The target was the HD domain-containing protein from Anopheles atroparvus.

Target sequence: MAGITSEELLKTYTKCVNFAAIKHRNQRRLDTEQTPYVNHPIGVAYILTAEAGVTNLEVLQAAILHDTVEDTETTFEEIETHFGATVRSLVQERHDC

Starting antibody Fv, numbered sequentially along each chain: VH: EVHLVESGGALVKPGGSLKLSCAASGFPLRYFHFSWVRQTPDKRLEWVATIKNSGGNTYYPDSVKGQFTISRDNAKNTLYLQMSSLKSEDTAMYYCSITQHRMLLYWGQGTSVTVSS VL: DVLMTQTPLSLPVSLGDQASISCKSSQSLVNFLGQNSLEWYLQKPGQSPKLLVYKASNRYSGVPDRFSGSGSGTDFTLKISRVEAEDLGTYYCFQSRHRPYAFGGGTKLEIK

In silico complex, binder last:
């Protein structure tokens, strides 16, 4: 990952988390407290970093966004516009069995 | 605590229309996605519709696309399935289900639709 | 469309036996995160289906630990370590990775 400063990485990651939070803002988990849904993709990203050692920015962004198209009004085109083709490709997961 | 009750199932003639309802209680409808699933007489299950919490996105298999319309009234905590141009193949028990992570988490008891001459 | 094939169609058992049910998909159900969009449901006689296992291997709340799910990609298994009378009914696998979402044809667990 050449050419990205730590500050730019943080800004780009934070932008992704904010985007997901906005997209999931009216979605809740079915639990006693009706917890905001966005806790789920954030928890997935936490597990990738803390337990699996995954620190690739685009993989983490895709983890944060992985339910946005399926669960919200988000389109794959919108993801590509904001986060690039690699992140879109991961979220869309076009592959053979 | 979560409670889903389907209603509106009936005997209808081929070509007829029917609107099913699903009353939800124990939670605000507006935060959750919902699906309709049908069970045909041979006990096969078929997903037939999903509506997202906003009500803006709906999804159907090709087998019922253009024939069924899922909708929601969040103020009444009620889901609907409008069915038109009914055929004998649409004879089934119809369940509504609260959907989370694309899982069909809780199901109602179902309402029976029979399409027969 | 994803074809879901369950075997066997009927599984006669004695109480206390181990039971094993297979579900195969025509396309992979795993995503880049290693999550499998494969659920198992049990429909007891006269009842609506209930969720047992989600994402291939996670027991839903209140499901006894004698139920275990395994598998990834295209091949999935549900095992019951010691069948009890309350376990009888029809088991369905369900995929929600690819629209249209699809159920397997069902496996009826019944007494010999």
């Amino acid at each position: 990952m050449a050419g990205i400063t730590s500050e730019e990485l943080l800004k780009t990651y934070t932008k992704c988390v904010n985007f997901a939070a906005i997209k999931h803002r009216n979605q809740r988990r079915l639990d006693t407290e009706q917890t905001p849904y966005v806790n789920h993709p954030i928890g997935v990203a936490y597990i990738l970093t803390a337990e699996a050692g995954v620190t690739n920015l685009e993989v983490l962004q895709a983890a944060i966004l992985h339910d946005t198209v399926e669960d919200t009004e988000t389109t794959f085109e919108e993801i590509e516009t904001h986060f690039g083709a690699t992140v879109r490709s991961l979220v869309q997961e076009r592959h053979d069995c | 605590e979560v409670h889903l009750v389907e209603s509106g199932g009936a005997l209808v003639k081929p070509g007829g229309s029917l609107k099913l309802s699903c009353a939800a209680s124990g939670f605000p409808l507006r935060y959750f996605h919902f699906s309709w699933v049908r069970q045909t007489p041979d006990k096969r299950l078929e997903w037939v519709a999903t509506i997202k919490n906003s009500g803006g996105n709906t999804y159907y298999p090709d087998s019922v696309k253009g024939q069924f319309t899922i909708s929601r009234d969040n103020a009444k905590n009620t889901l609907y399935l409008q069915m038109s141009s009914l055929k004998s193949e649409d004879t089934a028990m119809y369940y509504c289900s609260i959907t989370q992570h694309r899982m069909l988490l809780y199901w109602g008891q179902g309402t029976s639709v029979t399409v027969s001459s | 469309d994803v074809l879901m094939t369950q075997t066997p169609l009927s599984l006669p058992v004695s109480l206390g036996d181990q039971a094993s049910i297979s579900c195969k998909s025509s396309q992979s159900l795993v995503n880049f995160l290693g999550q499998n969009s494969l659920e198992w449901y049990l429909q007891k006689p006269g009842q609506s289906p209930k969720l047992l296992v989600y994402k291939a291997s996670n027991r839903y709340s209140g499901v006894p630990d004698r139920f275990s799910g395994s598998g990834s990609g295209t091949d999935f298994t549900l095992k019951i370590s010691r069948v009890e009378a309350e376990d009888l009914g029809t088991y369905y696998c369900f995929q929600s990775r690819h629209r249209p979402y699809a159920f397997g044809g069902g496996t009826k667990l019944e007494i010999k």

All structures and effects described here were predicted by computation and scored at the binding interface, not measured.

The first round introduced heavy-chain Lys52Leu in CDR-H2. The lysine had lain against target Asp71 and Thr72 and hydrogen-bonded to the backbone of Val69, Glu70 and Thr72, all in an acidic loop. The mutation was predicted to strengthen binding and was carried forward. Leucine gave up the hydrogen bonds but stayed against Asp71 and Thr72. A compact nonpolar side chain may cover this part of the loop at less cost than a flexible, charged one that must shed water to fit.

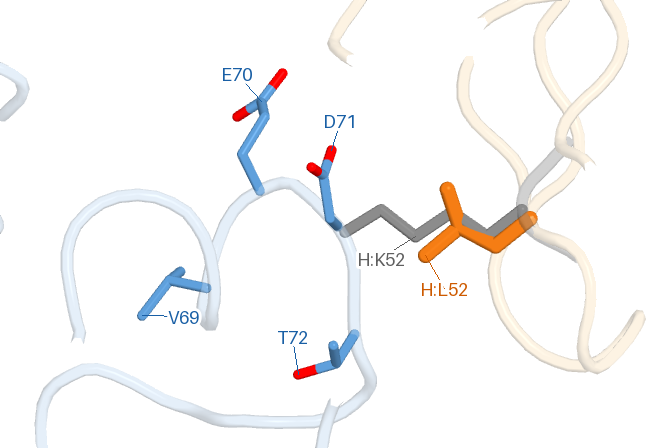
Heavy-chain Lys52Leu beside target Val69, Glu70, Asp71 and Thr72, with the old side chain in gray, the new one in orange and target residues in blue. In every panel, a dashed line is a polar contact in that particular model; the text goes by what most predictions agree on, which may be fewer bonds.

Round 2 tested heavy-chain His101Ser in CDR-H3, where the histidine had both rested against and hydrogen-bonded to the helical target residues Tyr37 and Asp67. The variant was superior by the score and became the best design so far. Serine kept the bond to Tyr37 and formed another to Asp71, while losing contact with Asp67. A small hydroxyl probably satisfied this polar site more easily than a bulky imidazole ring.

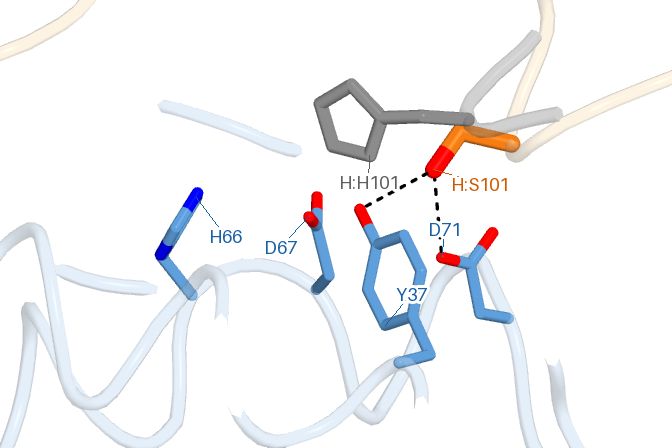
Heavy-chain His101Ser with target Tyr37, His66, Asp67 and Asp71.

Round 3 combined heavy-chain Tyr31Gln in CDR-H1 with light-chain Arg97Met in CDR-L3. The tyrosine had contacted target Asn26 and Arg28, with a backbone-to-backbone hydrogen bond to the latter. The arginine had lain along target Arg94 and bonded to the backbone of Glu93 and Arg94. The pair was predicted to weaken binding and was discarded. Glutamine preserved the Arg28 interactions but no longer reached Asn26, whose backbone also lost its bond to heavy-chain Asn53, although heavy-chain Asn57 gained contact with target Glu73. Methionine, whose side chain cannot donate hydrogen bonds, only grazed Glu93 and His95. Either the missing ring or the missing guanidinium group could have been responsible.

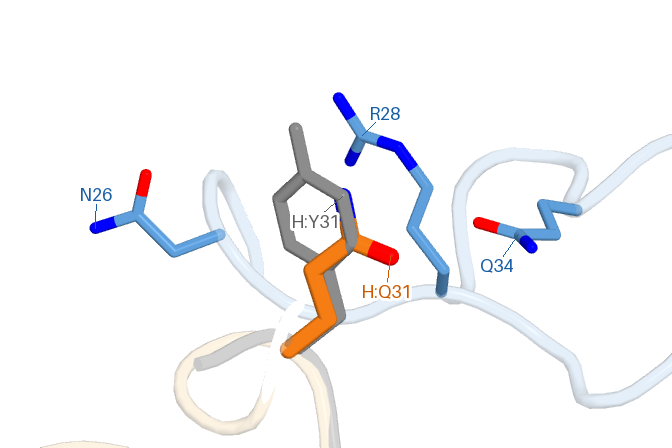
Heavy-chain Tyr31Gln with target Asn26, Arg28 and Gln34.

In round 4, heavy-chain Tyr31Leu was paired with heavy-chain Leu52Tyr, altering the residue beside target Asn26 and Arg28 and the one covering Asp71 and Thr72. This design was predicted to bind far worse and was dropped. Leu31 retained the Arg28 interactions but not the Asn26 contact. Tyr52 lay against Glu70 and Asp71 and hydrogen-bonded to Glu70, leaving Thr72. The new bond evidently did not compensate, perhaps because a large ring sat poorly on the acidic loop, but the two mutations could not be separated.

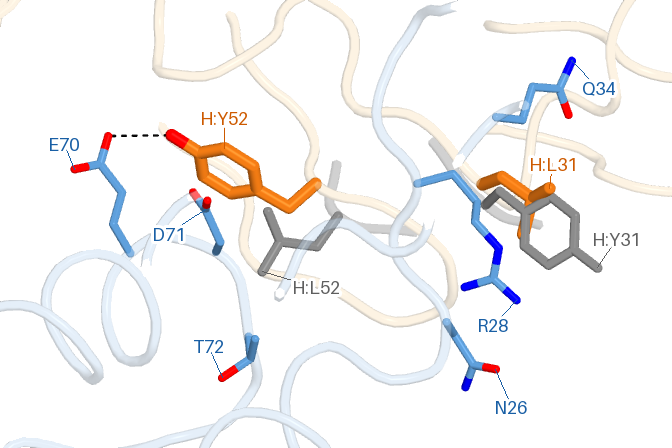
Heavy-chain Tyr31Leu and Leu52Tyr with target Asn26, Arg28, Gln34, Glu70, Asp71 and Thr72.

Round 5 made light-chain His98Tyr at a CDR-L3 position that had no persistent contact with the target. Predicted binding was essentially unchanged, and the histidine stayed. The tyrosine reached Cys97, the last residue of the target sequence. Chain ends are often mobile, so a contact there may be worth little.

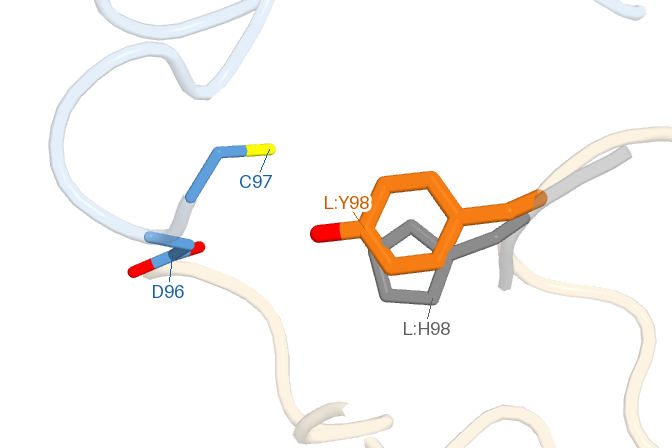
Light-chain His98Tyr with target Asp96 and Cys97.

Light-chain Arg99Lys, also in CDR-L3, followed in round 6. The arginine had formed a salt bridge with target Glu70 and a hydrogen bond with His95. By the score, the variant was comparable to the best design so far, and it was not adopted. Lysine maintained the salt bridge without the His95 bond, suggesting that either basic residue could serve and that the extra bond contributed little.

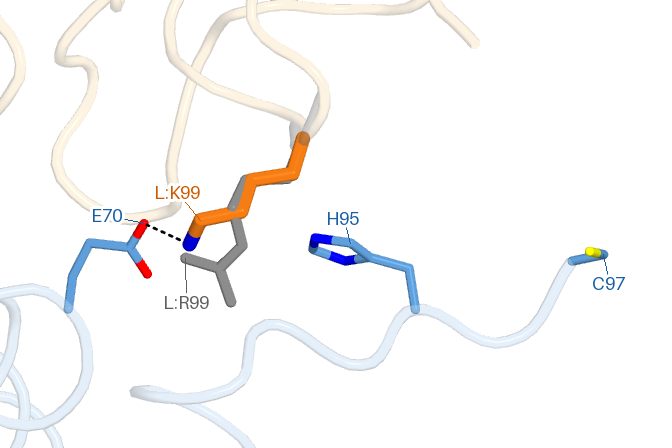
Light-chain Arg99Lys with target Glu70, His95 and Cys97.

Round 7 reversed a charge in CDR-H3 with heavy-chain Arg102Glu. The arginine had rested on target Glu70, close to the like charge of target Arg94. The mutation was predicted to destabilize the complex and was rejected. Glutamate still touched Glu70 but placed its negative charge near Asp67, Glu70 and Asp71, and heavy-chain Tyr31 lost contact with Asn26. Repulsion from this acidic cluster probably outweighed any relief from removing a positive charge near Arg94.

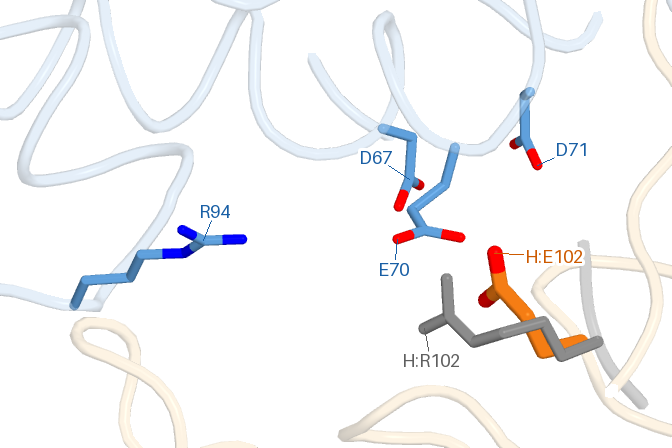
Heavy-chain Arg102Glu with target Asp67, Glu70, Asp71 and Arg94.

Round 8 examined heavy-chain Phe27Leu in CDR-H1, where the phenylalanine had only brushed target Gln34. The predicted stability of the complex was about the same, and the mutation was not kept. Leucine made glancing contact with Leu30 and Gln34, and the hydrogen bond from heavy-chain Ser54 to target Glu73 disappeared. The position was probably too peripheral for one hydrophobic residue to be preferred over the other.

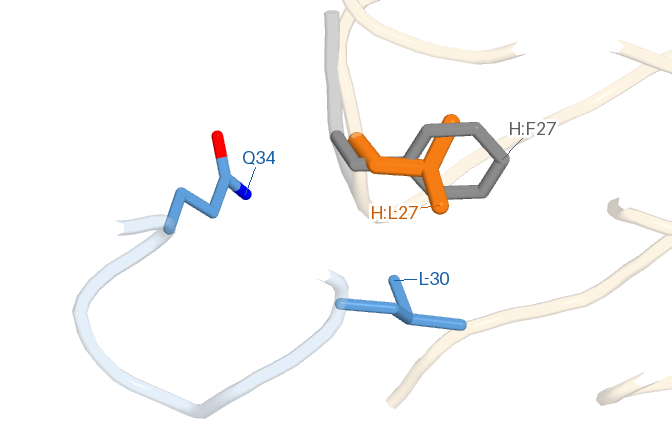
Heavy-chain Phe27Leu with target Leu30 and Gln34.

In round 9, heavy-chain Tyr31Phe removed the hydroxyl from the ring that contacted target Asn26 and Arg28. The variant was predicted to bind about as well as the best design so far, which remained in place. Phenylalanine reproduced both contacts and the backbone bond to Arg28, so the hydroxyl appeared dispensable. This fitted a preference for an aromatic ring, although glutamine and leucine had been tested here only alongside other mutations.

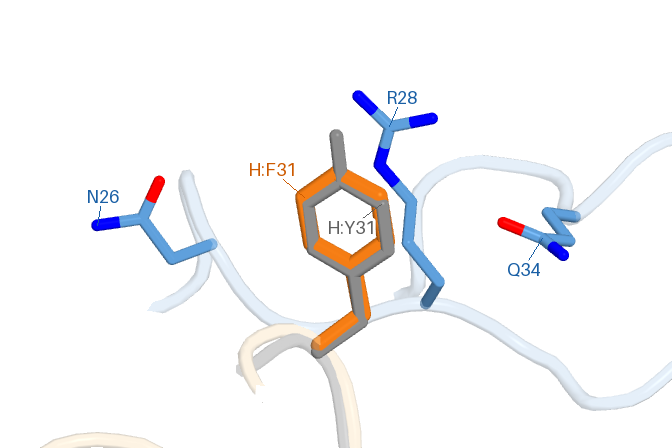
Heavy-chain Tyr31Phe with target Asn26, Arg28 and Gln34.

Round 10 brought together heavy-chain Gln100Leu in CDR-H3 and light-chain Asn31Leu in CDR-L1. The glutamine had lain against target Arg29 and Tyr37 and hydrogen-bonded to the backbone of Leu30, while the asparagine had contacted target Arg94. The design was markedly inferior by the score and was discarded. Its complex could not be modelled with confidence, so no new contacts could be assigned. A leucine side chain cannot replace the hydrogen bonding of an amide, which may have mattered at the Leu30 backbone, but either mutation could have caused the decline.

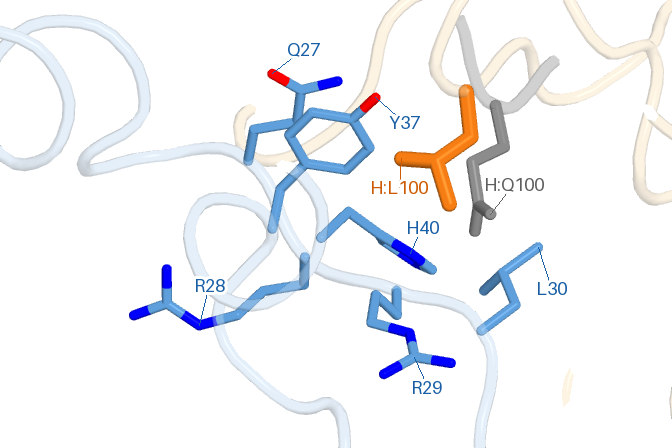
Heavy-chain Gln100Leu with target Gln27, Arg28, Arg29, Leu30, Tyr37 and His40.

Round 11 tested heavy-chain Pro28Ala in CDR-H1, replacing a proline in marginal contact with target Gln34. The mutation had no appreciable effect on predicted binding, and proline was retained. Alanine made no lasting contact with the target, and heavy-chain Ser54 again lost its bond to Glu73. Neither the proline ring nor that bond seemed to be essential.

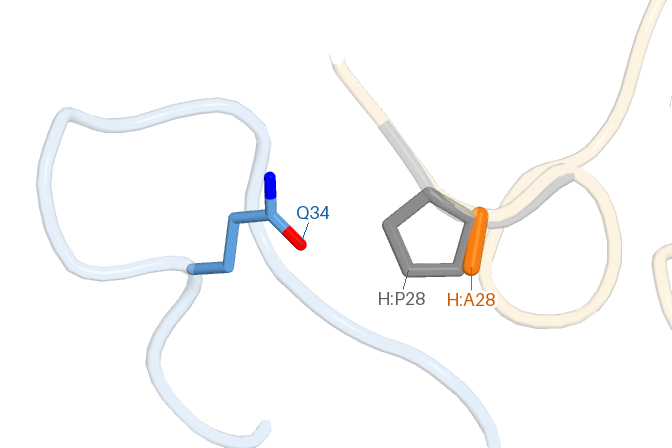
Heavy-chain Pro28Ala with target Gln34.

Round 12 coupled heavy-chain Pro28His with heavy-chain Leu52Tyr. The proline had skimmed target Gln34, and the leucine had covered Asp71 and Thr72. Together the mutations were predicted to weaken binding, and neither was carried forward. His28 had no steady target partner. Tyr52 spread over Glu70, Asp71 and Thr72 and bonded to the Glu70 backbone. Heavy-chain Asn57 gained contact with Glu73, but light-chain Tyr101 lost its hydrogen bond to Glu70. Because position 28 had tolerated alanine and both Tyr52 designs had scored worse, crowding by the tyrosine was the likelier cause, although it was never tested alone.

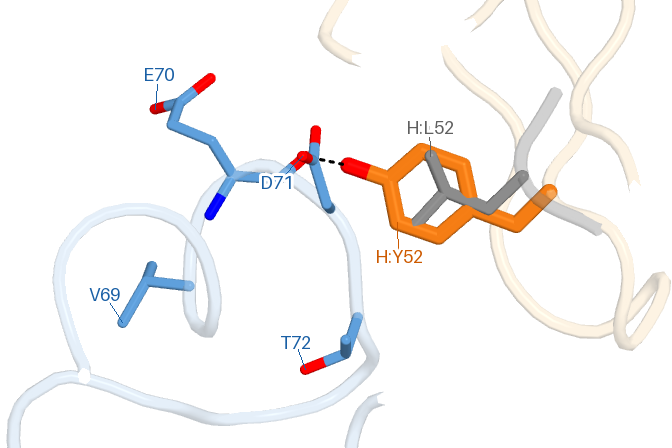
Heavy-chain Leu52Tyr with target Val69, Glu70, Asp71 and Thr72.

Round 13 made light-chain Asn31Phe, exchanging the small amide that lay against target Arg94 for an aromatic ring. The variant was predicted to bind worse and was set aside. Phenylalanine scarcely reached Arg94, and its CDR-L1 neighbors shifted on the target helices. Light-chain Phe32 traded Leu90 for Ala63, and light-chain Leu33 traded Val44 and Ala63 for Leu48. Heavy-chain His33 also gained a hydrogen bond to target Gln27. A larger hydrophobic residue at light-chain position 31 may unsettle the loop that positions Phe32 and Leu33, which would also fit the leucine variant of round 10.

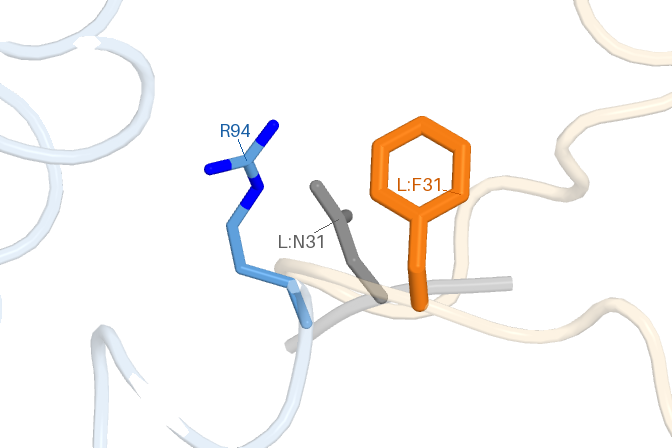
Light-chain Asn31Phe with target Arg94.

Round 14 altered adjacent CDR-H1 residues with heavy-chain His33Asn and Phe34Met. The histidine had contacted target Gln27 and Asp71 and hydrogen-bonded to the Asp71 backbone, whereas the phenylalanine had no regular target contact. The pair was predicted to stabilize the complex, and both mutations entered the best design so far. Asparagine kept only the backbone bond, and methionine likewise stayed clear of the target. Heavy-chain Asn53 gained a hydrogen bond to Gln27 and heavy-chain Leu52 extended to Glu73, while heavy-chain Tyr31 left Asn26. The smaller residue at position 33 may have let CDR-H2 settle closer, or methionine may have adjusted the loop from beneath, and no variant distinguished these possibilities.

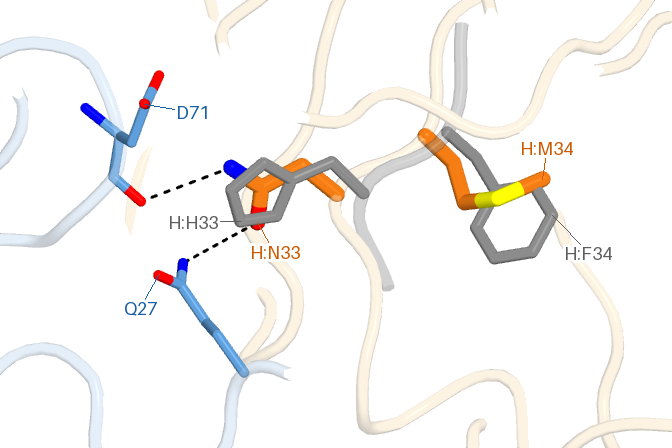
Heavy-chain His33Asn and Phe34Met with target Gln27 and Asp71.

Round 15 tested light-chain Tyr101Glu in CDR-L3, where the tyrosine had hydrogen-bonded to target Glu70. The score placed the variant about level with the best design so far, and tyrosine was kept. Glutamate formed no stable target contact. Heavy-chain Arg102 moved its salt bridges from Asp67 and Asp71 to Glu70, heavy-chain Ser101 gained a bond to Asp67, and heavy-chain Gln100 lost contact with Arg29. This rearrangement may have offset the lost tyrosine bond.

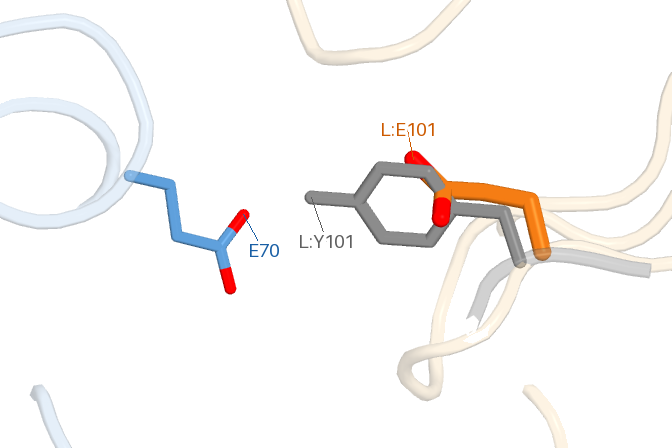
Light-chain Tyr101Glu with target Glu70.

The best design overall came from round 14 and carried heavy-chain His33Asn, Phe34Met, Lys52Leu and His101Ser, with the light chain unchanged. It was predicted to bind far better than the starting antibody, and its interface was modelled with confidence.

Final sequence: VH: EVHLVESGGALVKPGGSLKLSCAASGFPLRYFNMSWVRQTPDKRLEWVATILNSGGNTYYPDSVKGQFTISRDNAKNTLYLQMSSLKSEDTAMYYCSITQSRMLLYWGQGTSVTVSS VL: DVLMTQTPLSLPVSLGDQASISCKSSQSLVNFLGQNSLEWYLQKPGQSPKLLVYKASNRYSGVPDRFSGSGSGTDFTLKISRVEAEDLGTYYCFQSRHRPYAFGGGTKLEIK

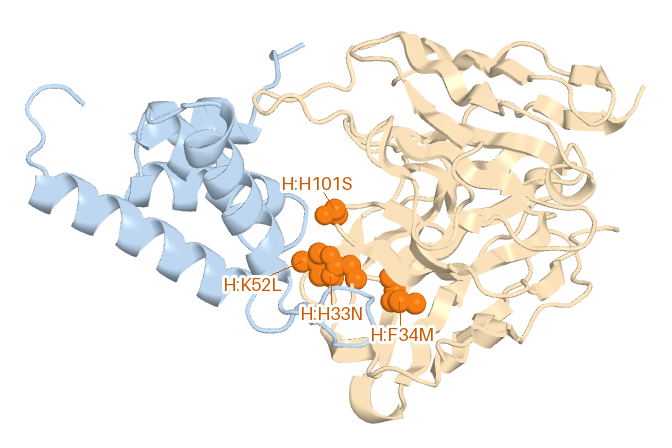
The whole final complex, with the target in pale blue, the antibody in pale orange and the side chains that differ from the start as orange spheres.

At the target's acidic stretch from Asp67 to Glu73, the predictions favored compact side chains flanked by positive charge. Leucine at heavy-chain position 52 covered Asp71, Thr72 and Glu73, and serine at heavy-chain 101 bonded to nearby Tyr37. Asparagine at heavy-chain 33, favored together with Met34, bonded to the Asp71 backbone. Heavy-chain Arg102 paired with Asp67 and Asp71, and either arginine or lysine at light-chain 99 paired with Glu70.

On the target loop from Asn26 to Leu30, the favored designs had an aromatic residue at heavy-chain 31 against Arg28 and hydrogen bonds from heavy-chain Asn53 and Gln100. Heavy-chain Phe32, Ile98 and Leu105 gathered around Leu30, and light-chain Phe32 and Leu33 covered the helical surface of Val44, Ala62, Ala63, His66 and Leu90, although none of these hydrophobic antibody residues was varied. Light-chain Arg97 engaged target Glu93.

The predictions disfavored a negative charge at heavy-chain 102 and a bulky hydrophobic replacement for light-chain Asn31. On the weaker evidence of paired mutations, they also argued against tyrosine at heavy-chain 52, a nonaromatic residue at heavy-chain 31, and nonpolar replacements for heavy-chain Gln100 or light-chain Arg97. The single substitutions tried at heavy-chain 27 and 28 and light-chain 98 and 101 made little predicted difference.